Which side chains suit the transposon-transfer assisting protein? A minibinder, one change at a time

The target is the transposon-transfer assisting protein from Bacillota, and its sequence, which may be one domain of the full protein, is: MMHFIVEEENLICMYHNADRRRTIGKITAAMPGMDGDMWTLAQQTLSKLKRMTDSDYDSQKFYFTDENE
The starting minibinder, 94 residues long, is: MSKEDREAAQGVARTAPNVVRKADKTTSPAEIIRILSSFSMIMKSLIAKQPGIKNLSIVKDVTGVFEGYPIDEKNIKKMIEKIRKIAKKYKHLL

Structure prediction before any mutation:
Amino acid sequence: MMHFIVEEENLICMYHNADRRRTIGKITAAMPGMDGDMWTLAQQTLSKLKRMTDSDYDSQKFYFTDENE
Amino acid sequence: MSKEDREAAQGVARTAPNVVRKADKTTSPAEIIRILSSFSMIMKSLIAKQPGIKNLSIVKDVTGVFEGYPIDEKNIKKMIEKIRKIAKKYKHLL
């Protein structure tokens, strides 16, 4: 499993797609508007997402829908 | 409302409950400040990319929290509680 810090998890959650490559695409498309700190965070997050397999991505929970479970 | 606006609203609706969940897992004020600061930064970035979303109800509710309170030790508890209410209010978008 890939380890993400809190900031990276929040970024993935904001731009989440069930398909890993679409999540990469959404974050990448957002990067031109980011300031330097956000841009650096996004680049680190994308590097990790690109190193994951689709299977690892599908098995890792980035947001939870079980608040009332 | 555009597809892009709907997607932005859904992103905020996903992120709010996860901010609360992460905050509930720690007693460290510094960690909660870090979680809230991250959410604030991402919200500013999202609005900068797509300024029209600042008029969406969920976006106004979330930005209202960050505009109303500095992110510091005395405010983080009530900020998390306000975000918890927002997460519940917009659960239907998911």
Every structure, contact and ranking here is computed; nothing has been measured in a lab.

The first variant is K49→E, in the binder's helix 2. In the starting design, K49 rests against the target's A30. The K49→E variant is likely to bind the target less avidly than the starting design, which stays the current lead. E49 still sits on A30, though nearby S45 loses its contact with the target's M38. The contacts explain little, but swapping a positive charge for a negative one is the obvious suspect.

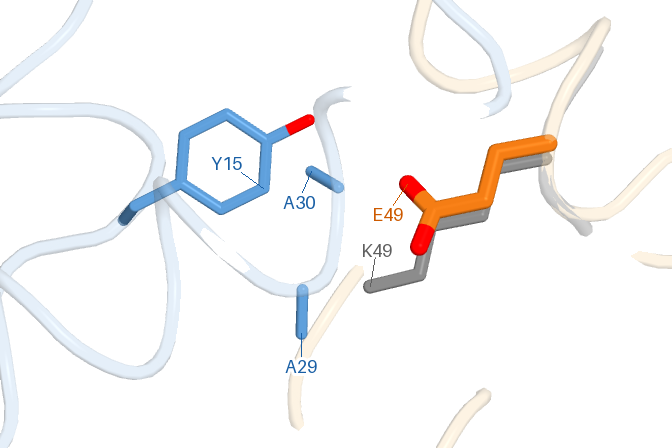
Close-up of K49→E, with the old side chain gray, the new one orange and target residues Y15, A29 and A30 blue. These views use one predicted model apiece and draw its polar contacts as dashes; a bond that most other predictions lack is treated as absent in the text.

One position earlier in helix 2, A48→G trims a side chain that has no steady contact with the target. The A48→G variant is thought to leave this binder just as able to bind the target, and the lead is unchanged. G48 has no steady contact either, which fits a position that plays little direct part in the interface.

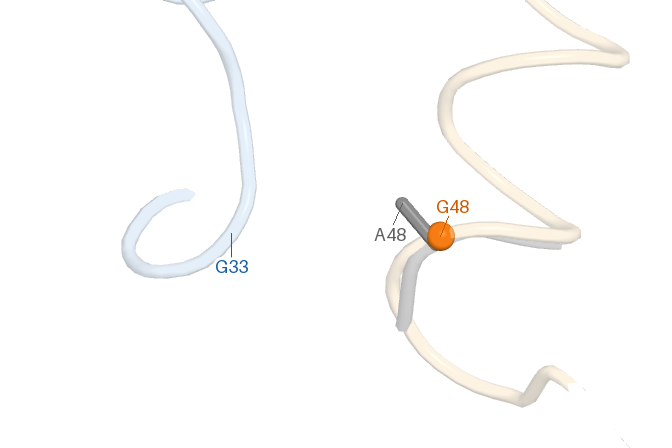
Close-up of A48→G, with target residue G33.

P17→M is in helix 1, where P17 makes no steady contact with the target. Probably, P17→M leaves the binder binding the target more tightly, so it becomes the current lead. M17 now packs against the target's F64, a plausible gain because both side chains are greasy. Elsewhere, R14 picks up C13, T15 picks up N10 and R34 picks up V6, while N18 lets go of Y63.

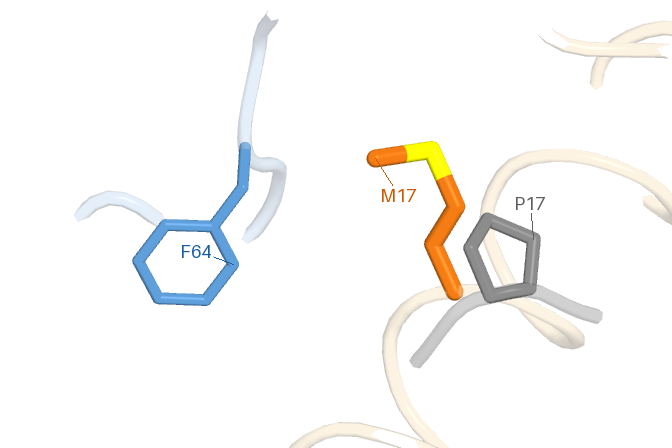
Close-up of P17→M, with target residue F64.

K22→R + S40→K + M79→Q spans helices 1, 2 and 5. K22 lies on the target's V6 and E9 and forms a salt bridge with E9; S40 and M79 have no steady target contact. Scoring of K22→R + S40→K + M79→Q against the target places it above the current lead, so all three changes are carried forward. R22 keeps V6 and the salt bridge. N18 gains a hydrogen bond to E9, while R34 loses V6. Arginine preserves the positive charge that E9 favors, but the three changes came together, so none can be credited alone.

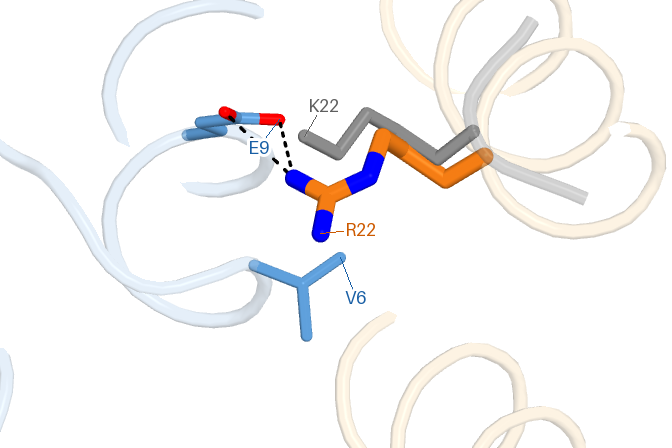
Close-up of K22→R, with target residues V6 and E9.

E7→K + R34→I + S45→A changes one residue in helix 1 and two in helix 2. E7 makes only slight contact with the target's K26, R34 forms a salt bridge with the target's E7, and S45 packs on M38. Against the target, the E7→K + R34→I + S45→A variant is predicted to perform worse than the current lead, which is kept. K7 has no steady contact, I34 touches the target's E7 without a salt bridge, and A45 only grazes M34 and M38. Losing the charge pair at position 34 may contribute, though the bundle can't prove it.

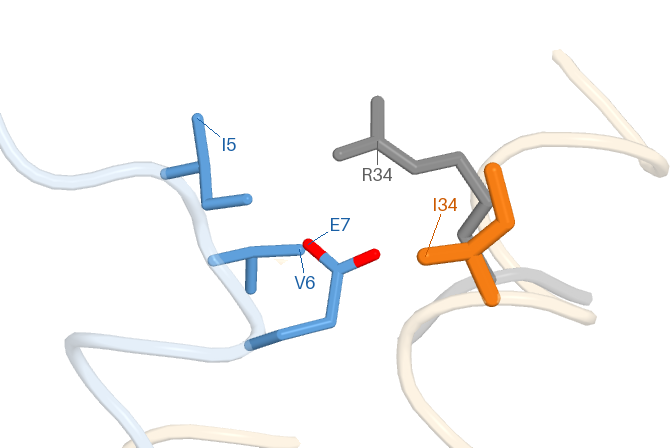
Close-up of R34→I, with target residues I5, V6 and E7.

R22→A + M43→I + K49→E returns to two familiar positions. R22 covers V6 and pairs with E9, M43 brushes M14, and K49 now hydrogen-bonds to the backbone of A29 as well as touching A30. The R22→A + M43→I + K49→E variant is likely to bind the target less avidly than the current lead, which remains in place. A22 barely reaches V6, I43 touches M14 as lightly as before, and E49 keeps A30 but not the hydrogen bond. R14 also loses its bond to the backbone of M14, and K91 its salt bridge with E67. The missing positive charge opposite E9 is one likely factor among several.

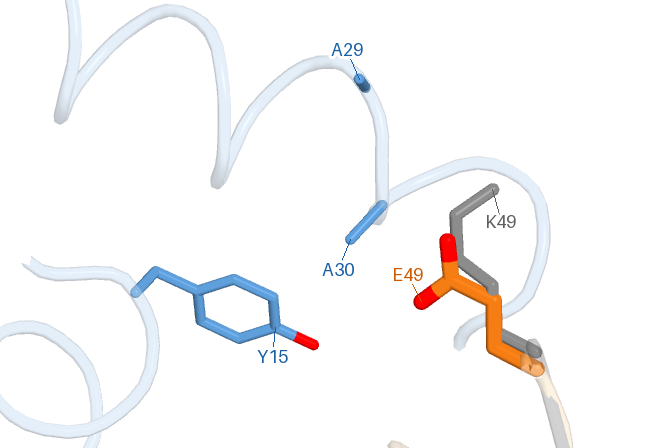
Close-up of K49→E, with target residues Y15, A29 and A30.

R21→L + R34→W + M41→I replaces two arginines and a methionine. R21, in helix 1, pairs with E9 and lies on F64; in helix 2, R34 pairs with the target's E7 and M41 packs on M38. The R21→L + R34→W + M41→I variant is thought to leave this binder far less able to bind the target, and the lead stands. The modelling doesn't settle on a reliable arrangement of the two proteins, so the new contacts can't be described. Giving up two positive charges that face acidic residues probably hurts, but the share of each change is unknown.

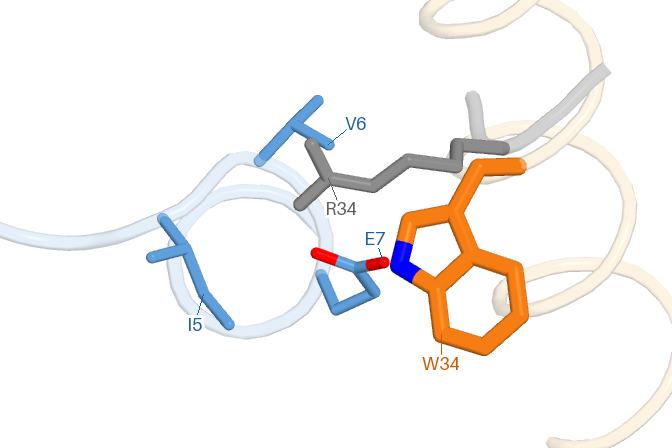
Close-up of R34→W, with the variant laid onto the earlier design's pose and target residues I5, V6 and E7.

T15→M + N18→Y + L94→F enlarges two helix 1 side chains and changes the loop residue at the binder's end. T15 contacts N10 and M14 and hydrogen-bonds to M14's backbone; N18 touches C13 and hydrogen-bonds to E9 and N10; L94 just brushes Y63. Probably, T15→M + N18→Y + L94→F leaves the binder binding the target less tightly, so it is set aside. Y18 is busy, with hydrogen bonds to E9 and the backbone of V6 and packing on E9, N10, C13 and Y63. M15 packs on N10, C13 and M14 but can't replace threonine's hydrogen bond, and F94 has no steady contact. V12 loses M14, R21 its salt bridge with E9, and R22 its contact with V6. More contact at one position may not repay losses around it.

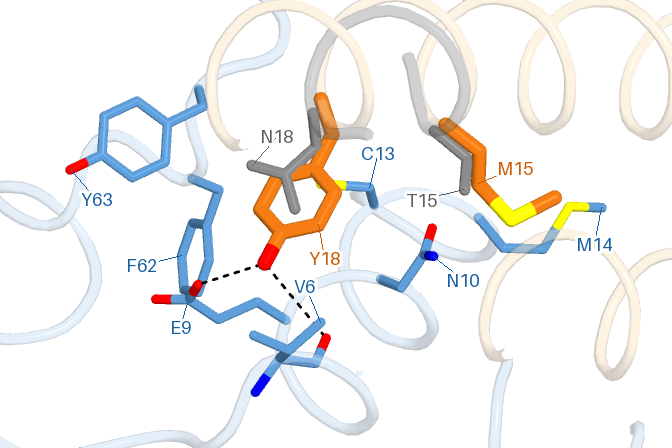
Close-up of T15→M and N18→Y, with target residues V6, E9, N10, C13, M14, F62 and Y63.

N18→D + R21→V + I35→L touches two helix 1 positions and one in helix 2. N18 and R21 have the contacts already described, and I35 packs on V6. Scoring of N18→D + R21→V + I35→L against the target places it far below the current lead, which is retained. D18 touches C13 and Y63 and hydrogen-bonds to the backbone of F64, V21 packs on F64, T65 and D66, and L35 still covers V6. The hydrogen bond and salt bridge to E9 from positions 18 and 21 are gone. A new negative charge and a lost positive one probably suit this acidic patch poorly, though the changes can't be separated.

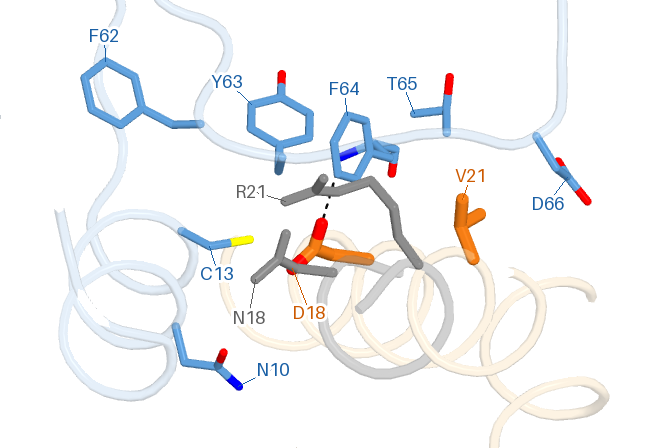
Close-up of N18→D and R21→V, with target residues N10, C13, F62, Y63, F64, T65 and D66.

M41→F is a single change in helix 2, where M41 packs on M38. Against the target, the M41→F variant is predicted to perform worse than the current lead, so methionine stays. F41 packs on both D37 and M38, and R34 gains contacts with V6 and E7. In exchange, K49 loses its hydrogen bond to A29's backbone and K91 its salt bridge with E67. The bulkier, more rigid ring may fit less easily here.

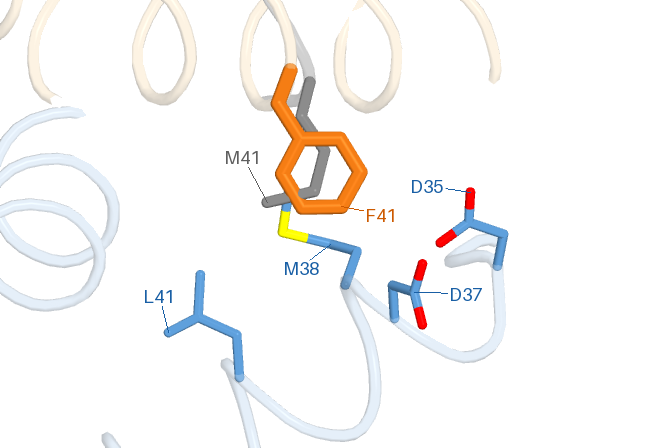
Close-up of M41→F, with target residues D35, D37, M38 and L41.

R14→L + T15→L + K91→I puts greasy side chains at three polar positions. In helix 1, R14 hydrogen-bonds to the backbone of C13 and M14 and packs on C13, H16 and Y63, beside T15 with its own bond to M14's backbone. In helix 5, K91 pairs with E67. The R14→L + T15→L + K91→I variant is likely to bind the target far less avidly than the current lead, which doesn't change. L14 keeps only H16, L15 still packs on N10 and M14, and I91 has no steady contact. None of the three new side chains can form hydrogen bonds or salt bridges, a likely part of the cost.

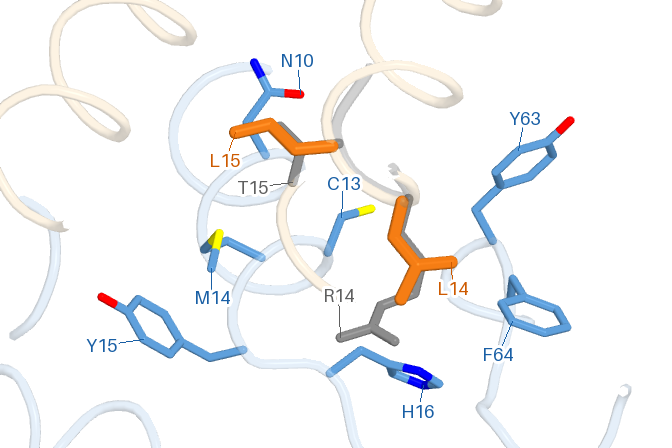
Close-up of R14→L and T15→L, with target residues N10, C13, M14, Y15, H16, Y63 and F64.

S38→H, in helix 2, replaces a small residue that touches the target's E7 and hydrogen-bonds to N10. The S38→H variant is thought to leave this binder less able to bind the target, so serine is kept. H38 still packs on E7 but loses the bond to N10. R14 gives up Y63 and its bond to M14's backbone, and I42 gives up L11. Histidine's larger side chain may be too big for this spot.

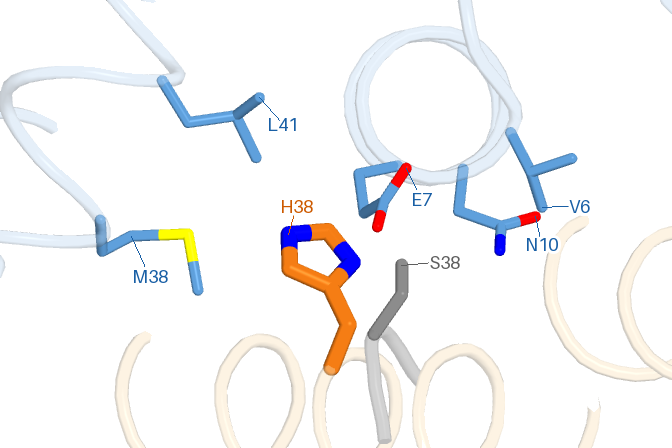
Close-up of S38→H, with target residues V6, E7, N10, M38 and L41.

G11→I, in helix 1, gives a side chain to a glycine that only skims C13 and M14. Probably, G11→I leaves the binder binding the target much less tightly, and the lead holds. No dependable arrangement of the complex emerges, so there are no new contacts to weigh. Glycine is the smallest residue, and a bulky isoleucine may simply not fit so close to the target.

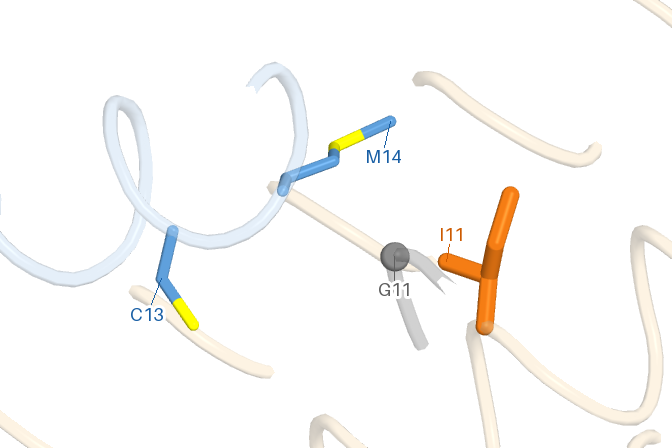
Close-up of G11→I, with target residues C13 and M14.

E7→D + R14→H + K49→F combines two helix 1 changes with one in helix 2. E7 lies near K26, R14 holds the backbone of C13 and M14, and K49 holds the backbone of A29. Scoring of E7→D + R14→H + K49→F against the target places it below the current lead, so none of it is adopted. D7 gains a salt bridge with K26, and F49 packs on Y15, A29 and A30. H14, however, touches only C13 and F64, and the backbone hydrogen bonds from positions 14 and 49 disappear. Those lost polar contacts may outweigh the gains.

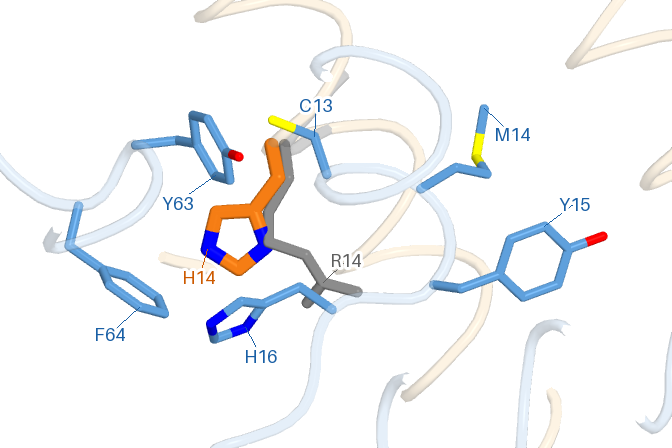
Close-up of R14→H, with target residues C13, M14, Y15, H16, Y63 and F64.

L46→F, in helix 2, changes a leucine that packs on M14 and Y15. Against the target, the L46→F variant is predicted to perform on par with the current lead, and leucine is kept. F46 touches the same two residues, as one greasy side chain stands in for another. Around it, I42 gains L41 and M43 gains M14, while R14 loses its bond to M14's backbone, R21 loses F64 and K91 loses E67.

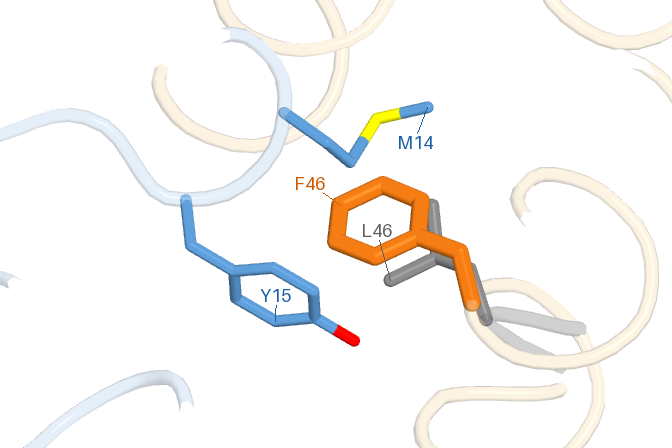
Close-up of L46→F, with target residues M14 and Y15.

T15→S + R22→I + K91→M alters three residues that each make a polar contact: T15 with M14's backbone, R22 with E9 and K91 with E67. The T15→S + R22→I + K91→M variant is likely to bind the target less avidly than the current lead, which is unchanged. S15 packs on M14 and hydrogen-bonds to N10 instead, I22 keeps only V6, and M91 has no steady contact. N18 also loses its bond to E9, and S38 its bond to N10. Losing two positive charges opposite acidic residues is a reasonable suspect.

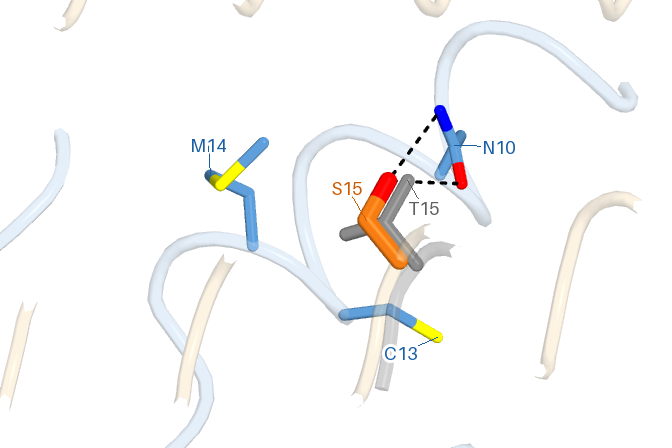
Close-up of T15→S, with target residues N10, C13 and M14.

G11→L + R22→Y + M41→L revisits the glycine beside C13 and M14, the arginine paired with E9 and the methionine on M38. The G11→L + R22→Y + M41→L variant is thought to leave this binder far less able to bind the target, so the lead stays put. Again the modelled complex is too uncertain to read contacts from. Bulk at position 11 may be to blame, as may the lost charge at 22, but the bundle doesn't say which.

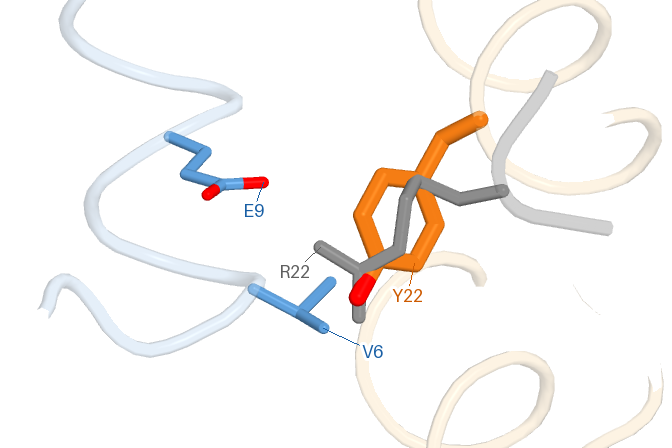
Close-up of R22→Y, with target residues V6 and E9.

The overall best is the variant carrying P17→M + K22→R + S40→K + M79→Q, predicted to bind far better than the starting design: MSKEDREAAQGVARTAMNVVRRADKTTSPAEIIRILSSFKMIMKSLIAKQPGIKNLSIVKDVTGVFEGYPIDEKNIKKQIEKIRKIAKKYKHLL

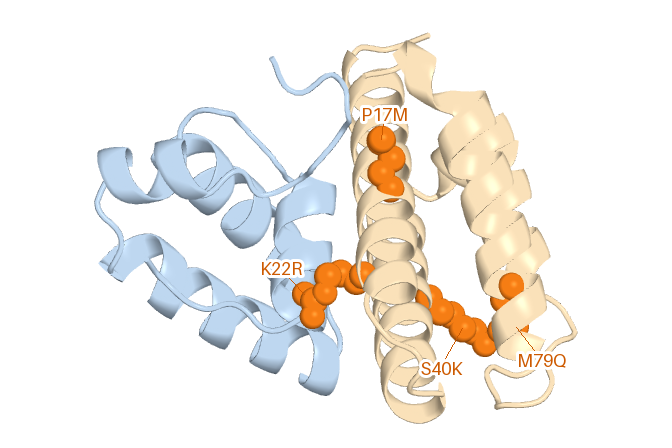
The whole final complex, with the target pale blue, the binder pale orange and the side chains that differ from the start shown as orange spheres.

What does this target want from a binder? The predictions favor positive charge opposite its acidic residues: arginine at 21 and 22 for E9, arginine at 34 for E7, and lysine at 91 for E67. Every uncharged replacement at these positions fares worse, though always alongside other changes. They also favor side chains that can hydrogen-bond to the target's backbone, with R14 and T15 reaching the C13–M14 stretch and K49 reaching A29. K49→E loses ground even alone; the evidence at 14 and 15 comes only from bundles.

Between these polar contacts, the target's greasy surface wants greasy partners: V12, I35, I42 and L46 around V6, L11 and M14, M41 on M38, and methionine at 17 near F64 and T65. Position 46 accepts phenylalanine, but 41 does not, even as a single change.

Size matters too. The predictions favor keeping glycine at 11 and serine at 38, and avoiding bulk at either. Position 18 seems best left as asparagine, though its replacements were tested only in company. Away from the contacts, as at 48, there appears to be more freedom. Above all, a new side chain that touches more of the target is not necessarily an improvement if the polar contacts around it are lost.